Interviewer: Which surface does this minibinder cover on its target, a bacterial P-II family nitrogen regulator?

The target sequence is: MKQVIAYIKTHKLDDVSLALHQVPGFPGMSVLKIQGVGSSRGEPGAGEDYSYRFRERLKLEISCPDALVDPIVSAIAASAHTGLPGDGKIYVLPVEDALRIRTGERGPGVDGG

The starting binder is: MEIPFTQHDIELVDPERVRIYDRVSGDSLVMPRAEFEAALRRALEAFLALPPGEPGAREESPEIALDVSRNADGEVYVEIWYPGESEF

A model of the two together, with the target as the first chain:
Amino acid sequence: MKQVIAYIKTHKLDDVSLALHQVPGFPGMSVLKIQGVGSSRGEPGAGEDYSYRFRERLKLEISCPDALVDPIVSAIAASAHTGLPGDGKIYVLPVEDALRIRTGERGPGVDGG
Amino acid sequence: MEIPFTQHDIELVDPERVRIYDRVSGDSLVMPRAEFEAALRRALEAFLALPPGEPGAREESPEIALDVSRNADGEVYVEIWYPGESEF
């Protein structure tokens, strides 16, 4: 089991959601509003303004079976793409364990849907 | 028709100047209205001239860059970037 974490432009959510729901077995996702900033590349003397140039983005969290990682990553990458700065990034993390709160069920089966 | 700016508000300071207000940082840039409107027009024209399927266009000026893209539903969005900003 893996967790796919994606950071996307706020206005791309509908396109990404549509693409993900076309992936057979898509387990659903969590969406978070976040503010992000890259590493500073500013001129000397640009001052503190670089440290305050956050941008609003969305963080997507999708826990899925290993077999769905590639379809999910591909769907996000294609649907979130503009070719312009700030399109975002996708990370894939291992999930060591999981538990469904309603049932107490543990292990890989808890993210089936 | 409104043009959605994803993170900024555009306000007239007076007939000759606009304020670009960043809703996240709270910072403002004041620039000549004619220069802002010309940059926006060039950005939209460059975007509309793209071949079908091209994702978006960037127009740069000394004060700002304008990134134009379209969603699958046909809605157009504009992002404003300042010189020296780094992408996340």

Designer: It covers the target's helix around His11 and Asp15, the long loop and flanking strands from Gln35 to Arg57, and the loop around Pro85. All structures and binding outcomes here are computational estimates from predicted interfaces, and none has been measured.

Interviewer: The first step changes the binder by p.Pro55Lys/p.Phe88Pro. Pro55 touches target His81 and Thr82, and Phe88 touches target Tyr7, Gly36 and Val37. What happens?

Designer: The pair is superior by the score and becomes the parent, the design that further substitutions build on. Lys55 adds a hydrogen bond to the target's Ala78 backbone, while Pro88 trades target Tyr7 for Arg55. Either could contribute.

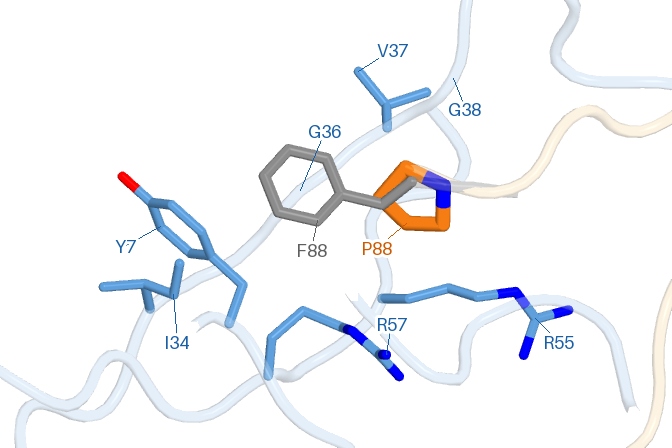
The p.Phe88Pro site near target Tyr7, Gly36 and Val37, with the old side chain gray, the new orange and target residues blue. These views use one predicted model apiece and draw its polar contacts as dashes; the discussion ignores those that don't recur across predictions.

Interviewer: And p.Asn71Lys/p.Trp81Ile? Asn71 hydrogen-bonds to target His11 and Lys12; Trp81 lies against target Arg55, Pro85 and Gly86.

Designer: That is predicted to be harmful. Lys71 forms a salt bridge with target Asp14, but Ile81 only grazes Arg55. Losing the broad ring may outweigh the new bridge.

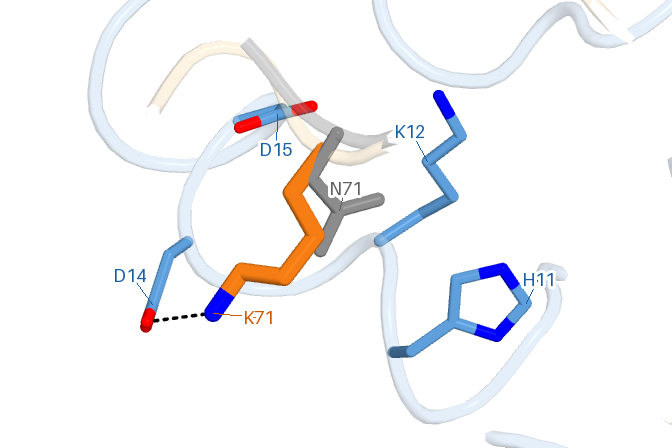
The p.Asn71Lys site with target His11, Lys12, Asp14 and Asp15.

Interviewer: What about p.Glu85Tyr/p.Ser86Glu? Glu85 salt-bridges target Arg55, and Ser86 hydrogen-bonds to target Ser39 and Ser40.

Designer: It is inferior by the score. Tyr85 meets target Val37 and Arg53, and Glu86 pairs with target Arg41, apparently a poor exchange for the original bonds.

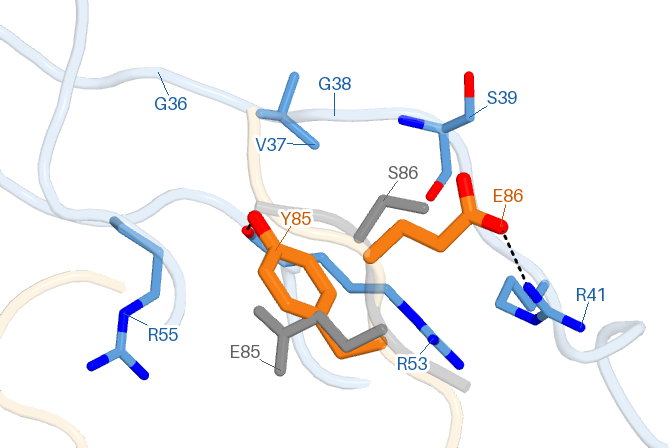
The p.Glu85Tyr/p.Ser86Glu sites with target Val37, Arg41, Arg53 and Arg55.

Interviewer: And p.Glu85Phe alone, replacing that partner of target Arg55?

Designer: The prediction is harmful. Phe85 finds no stable contact, suggesting that this arginine-rich patch prefers a carboxylate.

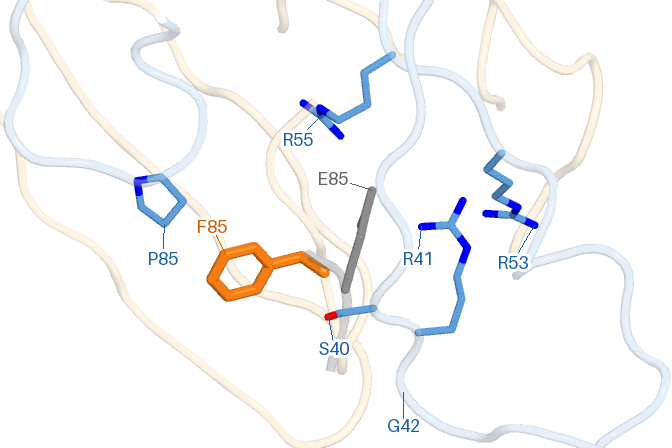
The p.Glu85Phe site with target Arg41 and Arg55.

Interviewer: In p.Arg58Tyr/p.Glu87Trp, both original residues touch target Pro85, and Glu87 bonds to the target's Gly86 backbone. The result?

Designer: Far inferior by the score. The binder cannot be placed reliably, so contacts offer no explanation.

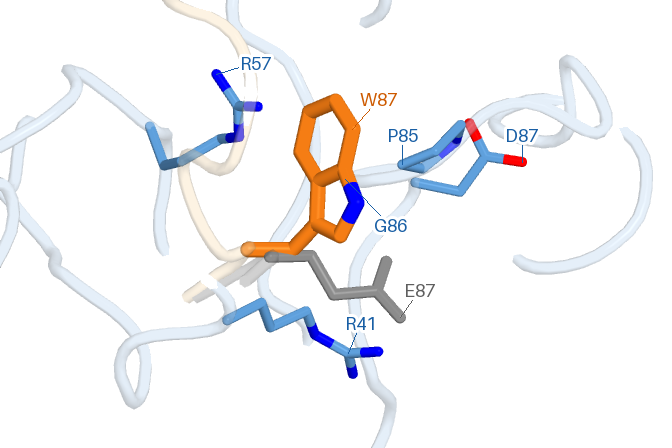
The p.Glu87Trp site with target Pro85 and Gly86.

Interviewer: How does p.Pro4His fare? Pro4 has no lasting target contact.

Designer: It is predicted to be helpful and joins the parent. His4 has no lasting contact either. Elsewhere, binder Ser69 regains a hydrogen bond to target His11 while binder Asn71 loses one, leaving the cause unclear.

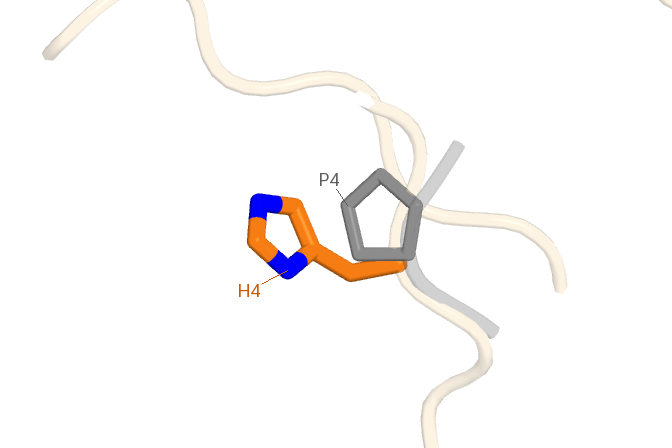
The p.Pro4His site, with no target residue close enough to draw.

Interviewer: And p.Arg70Lys, where the binder's backbone bonds to target Lys12?

Designer: The score is essentially unchanged, so the parent stays. The bond persists, presumably because it needs no particular side chain.

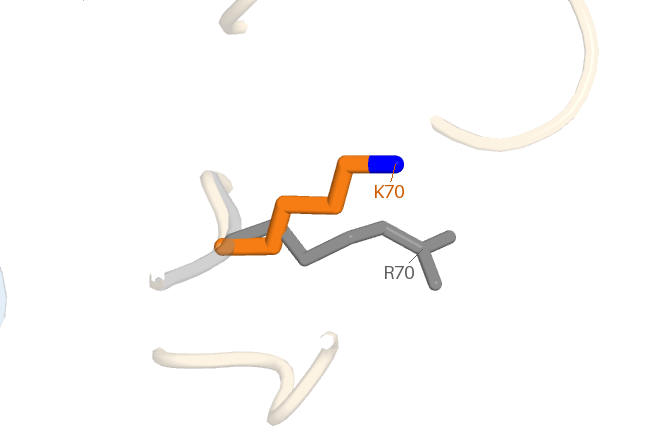
The p.Arg70Lys site, with no target residue close enough to draw.

Interviewer: What of p.Tyr82Asp/p.Glu85Trp? Tyr82 rests on target Arg53, while Glu85 pairs with target Arg55.

Designer: It is predicted to be very harmful. Asp82 salt-bridges Arg53, and Trp85 touches target Ser40 and Arg41. However, the Arg55 bridge disappears and binder Trp81 leaves target Pro85 and Gly86, which may explain the drop.

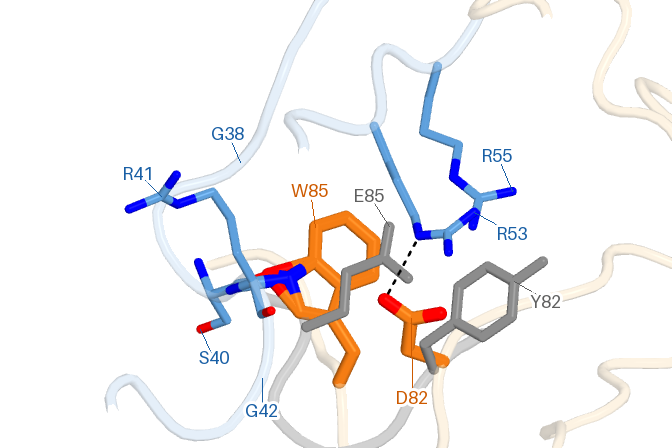
The p.Tyr82Asp/p.Glu85Trp sites with target Ser40, Arg41, Arg53 and Arg55.

Interviewer: Binder Tyr77 lies against target His11. What does p.Tyr77Asn do?

Designer: The design is far inferior by the score. Asn77 still touches His11, but a small amide probably cannot match an aromatic ring's packing.

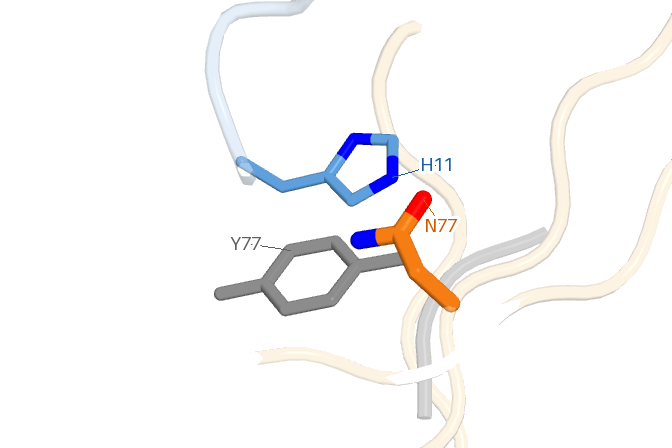
The p.Tyr77Asn site with target His11.

Interviewer: And p.Asp27Leu? Asp27 just brushes target Tyr50.

Designer: Predicted to be harmless, but not kept. Leu27 reaches target Asp49 and Arg53, contacts that seem to add little.

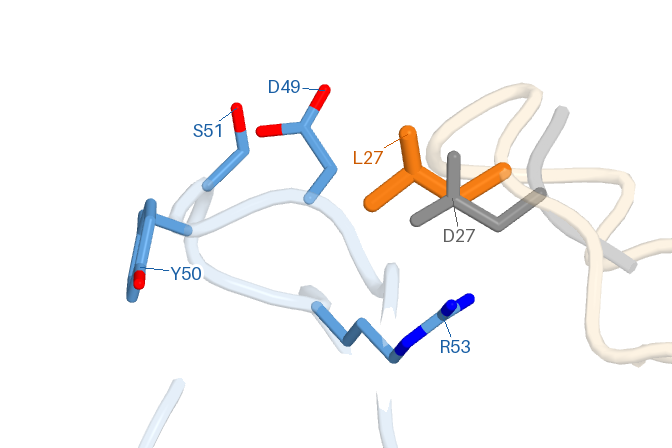
The p.Asp27Leu site with target Asp49, Tyr50 and Arg53.

Interviewer: What about p.Ala72Lys? Ala72 touches target Asp14 and Asp15, its backbone bonding to the latter.

Designer: It scores level with the parent and is set aside. Lys72 adds target Leu18 but forms no salt bridge, and binder Lys55 loses its bond to target Ala78, possibly offsetting any gain.

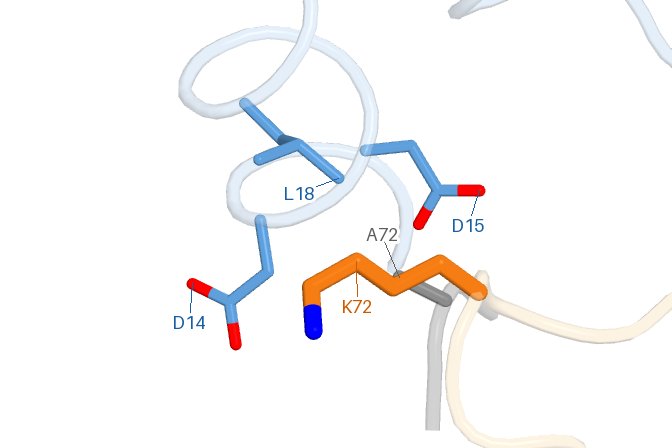
The p.Ala72Lys site with target Asp14, Asp15 and Leu18.

Interviewer: And p.Trp81Glu/p.Glu85Lys, where both original residues contact target Arg55?

Designer: That is inferior by the score. The binder shifts, Glu81 pairs with target Arg41, and Lys85 has no steady partner. Lost ring packing and a positive charge near arginines are both plausible causes.

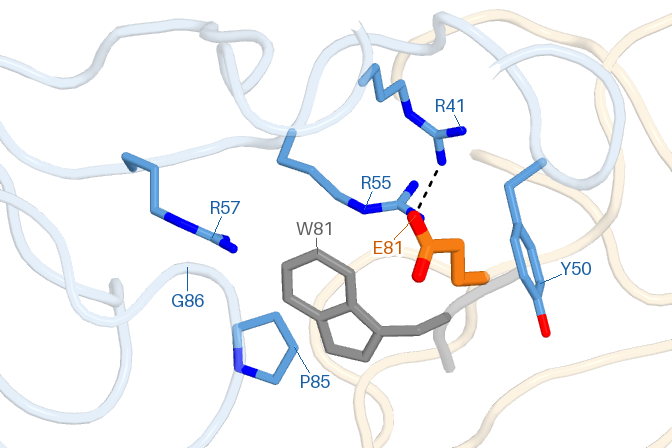
The p.Trp81Glu site with target Arg41, Arg55 and Pro85.

Interviewer: Binder Pro88 sits on target Gly36 and Val37. What does the reversal p.Pro88Phe show?

Designer: It is predicted to be harmless, and proline stays. Phe88 adds target Tyr7, Ile34 and Arg57 without benefit, hinting that the first step owes more to binder Lys55.

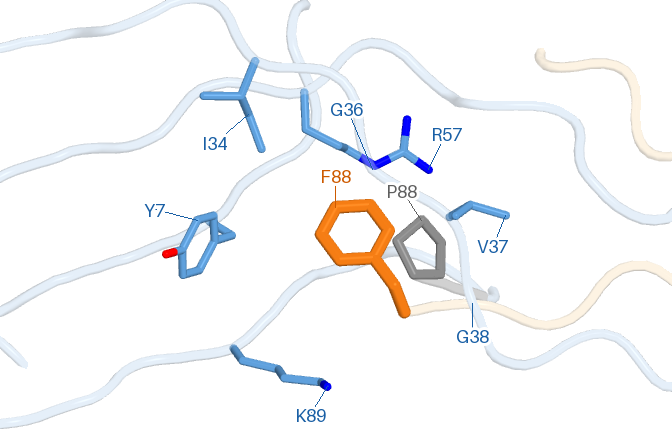
The p.Pro88Phe site with target Tyr7, Ile34, Val37 and Arg57.

Interviewer: And p.Asp27Trp, at that light contact with target Tyr50?

Designer: The score hardly moves, so aspartate remains. Trp27 spreads over target Glu48, Tyr50 and Arg53; this stretch of loop may be too mobile to reward packing.

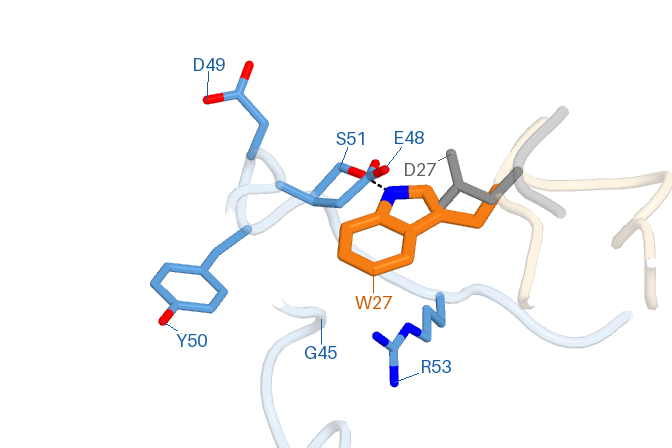
The p.Asp27Trp site with target Glu48, Tyr50 and Arg53.

Interviewer: How about p.Gln7Met/p.Lys55Phe? Gln7 hydrogen-bonds to the target backbone at Phe54 and Glu56, as Lys55 does at Ala78.

Designer: The pair is predicted to be harmful. Met7 touches target Arg55, and Phe55 touches target His81 and Thr82. Neither side chain can donate those hydrogen bonds, a likely cost.

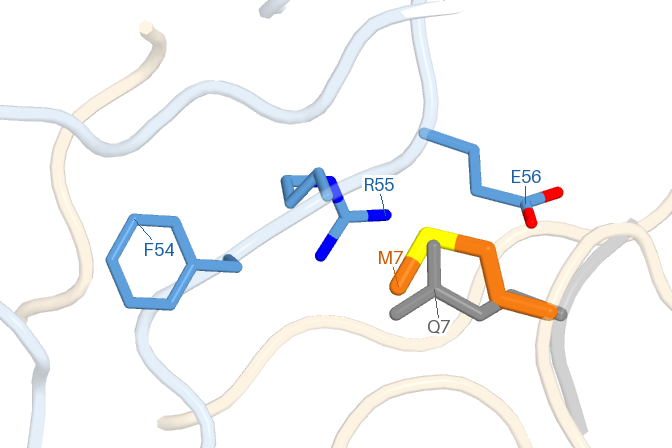
The p.Gln7Met site with target Phe54, Arg55 and Glu56.

Interviewer: And p.Ala72His/p.Pro88Phe? Ala72 meets target Asp14 and Asp15; Pro88 meets target Gly36 and Val37.

Designer: Comparable by the score, and not carried forward. His72 trades target Asp14 for Leu18, and Phe88 reaches target Tyr7. Both positions appear tolerant.

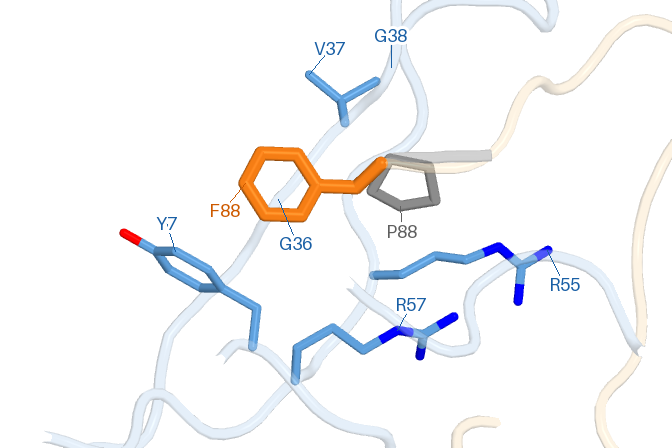
The p.Pro88Phe site with target Tyr7, Gly36 and Val37.

Interviewer: What follows from p.Lys55Tyr/p.Arg58Ile? Lys55 bonds to target Ala78, and Arg58 leans on target Pro85.

Designer: A far inferior score. Tyr55 touches target His81 and Thr82 without that bond, and Ile58 only skims target Leu84. Together they probably loosen the modelled hold on this loop.

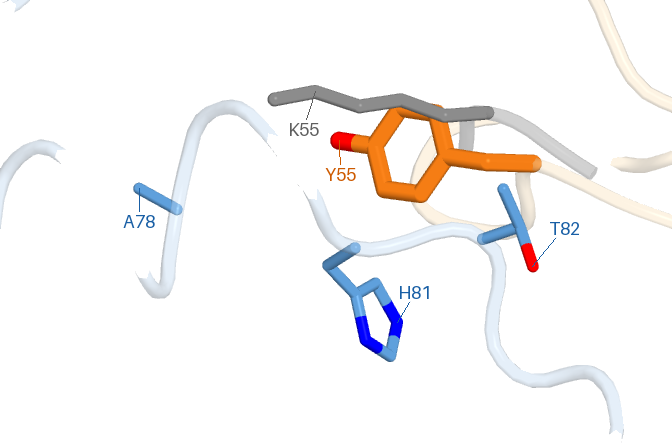
The p.Lys55Tyr site with target Ala78, His81 and Thr82.

Interviewer: And p.Tyr82Met, replacing the ring against target Arg53?

Designer: It is predicted to be harmless, leaving the parent as it is. Met82 touches target Tyr50 while binder Asp27 salt-bridges Arg53, perhaps compensating.

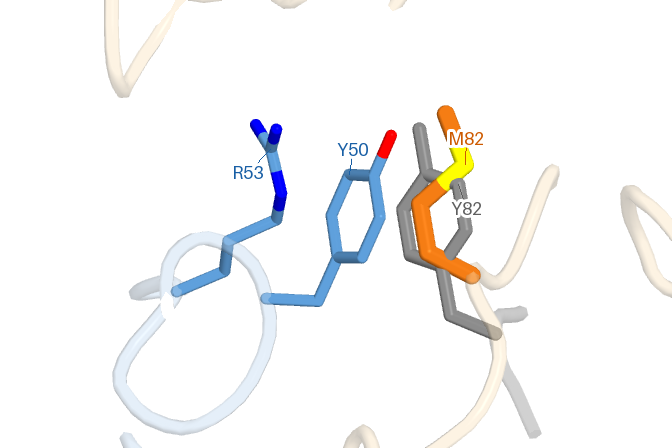
The p.Tyr82Met site with target Tyr50 and Arg53.

Interviewer: What about p.Ala72Val/p.Asp73Arg? Ala72 touches target Asp14 and Asp15, and Asp73 sits near Asp14.

Designer: It is superior by the score and becomes the parent. Val72 adds target Leu18, and Arg73 salt-bridges target Asp14. Turning repulsion into attraction is the likelier cause, since reaching Leu18 brings no gain in other variants, though neither substitution is tested alone.

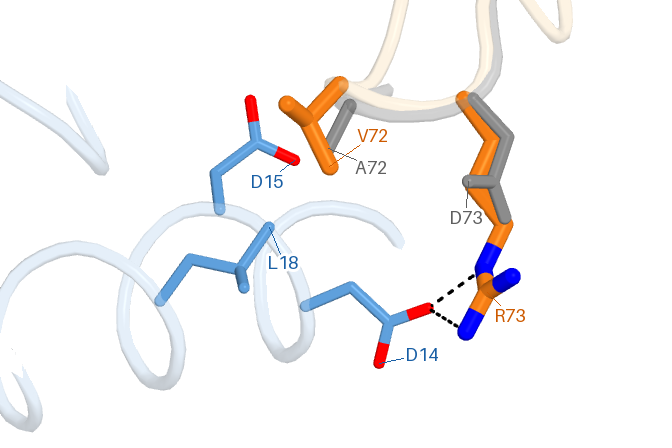
The p.Ala72Val/p.Asp73Arg sites with target Asp14, Asp15 and Leu18.

Interviewer: Which design is best overall?

Designer: That one, carrying p.Pro4His/p.Pro55Lys/p.Ala72Val/p.Asp73Arg/p.Phe88Pro. It is far superior to the start by the score, with a confidently predicted interface.

Its sequence is: MEIHFTQHDIELVDPERVRIYDRVSGDSLVMPRAEFEAALRRALEAFLALPPGEKGAREESPEIALDVSRNVRGEVYVEIWYPGESEP

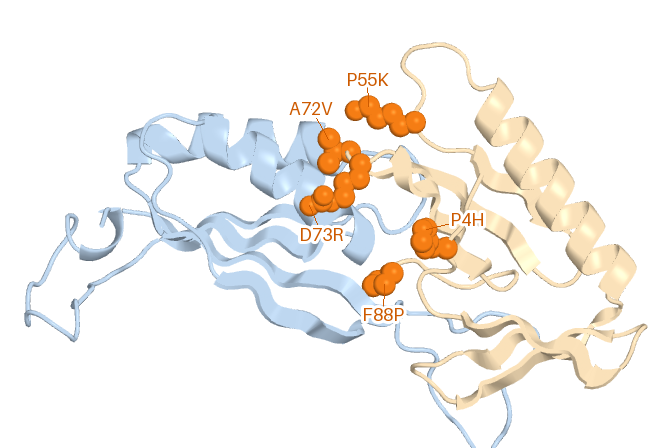
The final complex, with the target pale blue, the binder pale orange and side chains that differ from the start as orange spheres.

Interviewer: So what does this target want from a binder?

Designer: The predictions most clearly favor aromatic Tyr77 against target His11 and acidic Glu85 beside target Arg55. On the less certain evidence of paired substitutions, they favor a positive residue at binder position 73 facing target Asp14, and hydrogen-bond donors at binder positions 7, 55 and 86 reaching the target backbone. The same kind of evidence supports keeping binder Arg58, Trp81 and Glu87 around target Pro85.

Binder positions 27, 72 and 88 tolerate varied side chains, but extra packing there brings no predicted gain by itself. The predictions argue against shrinking the binder's rings at 77 and 81, removing its negative charge at 85, or trading its hydrogen bonds to the target backbone for hydrophobic bulk.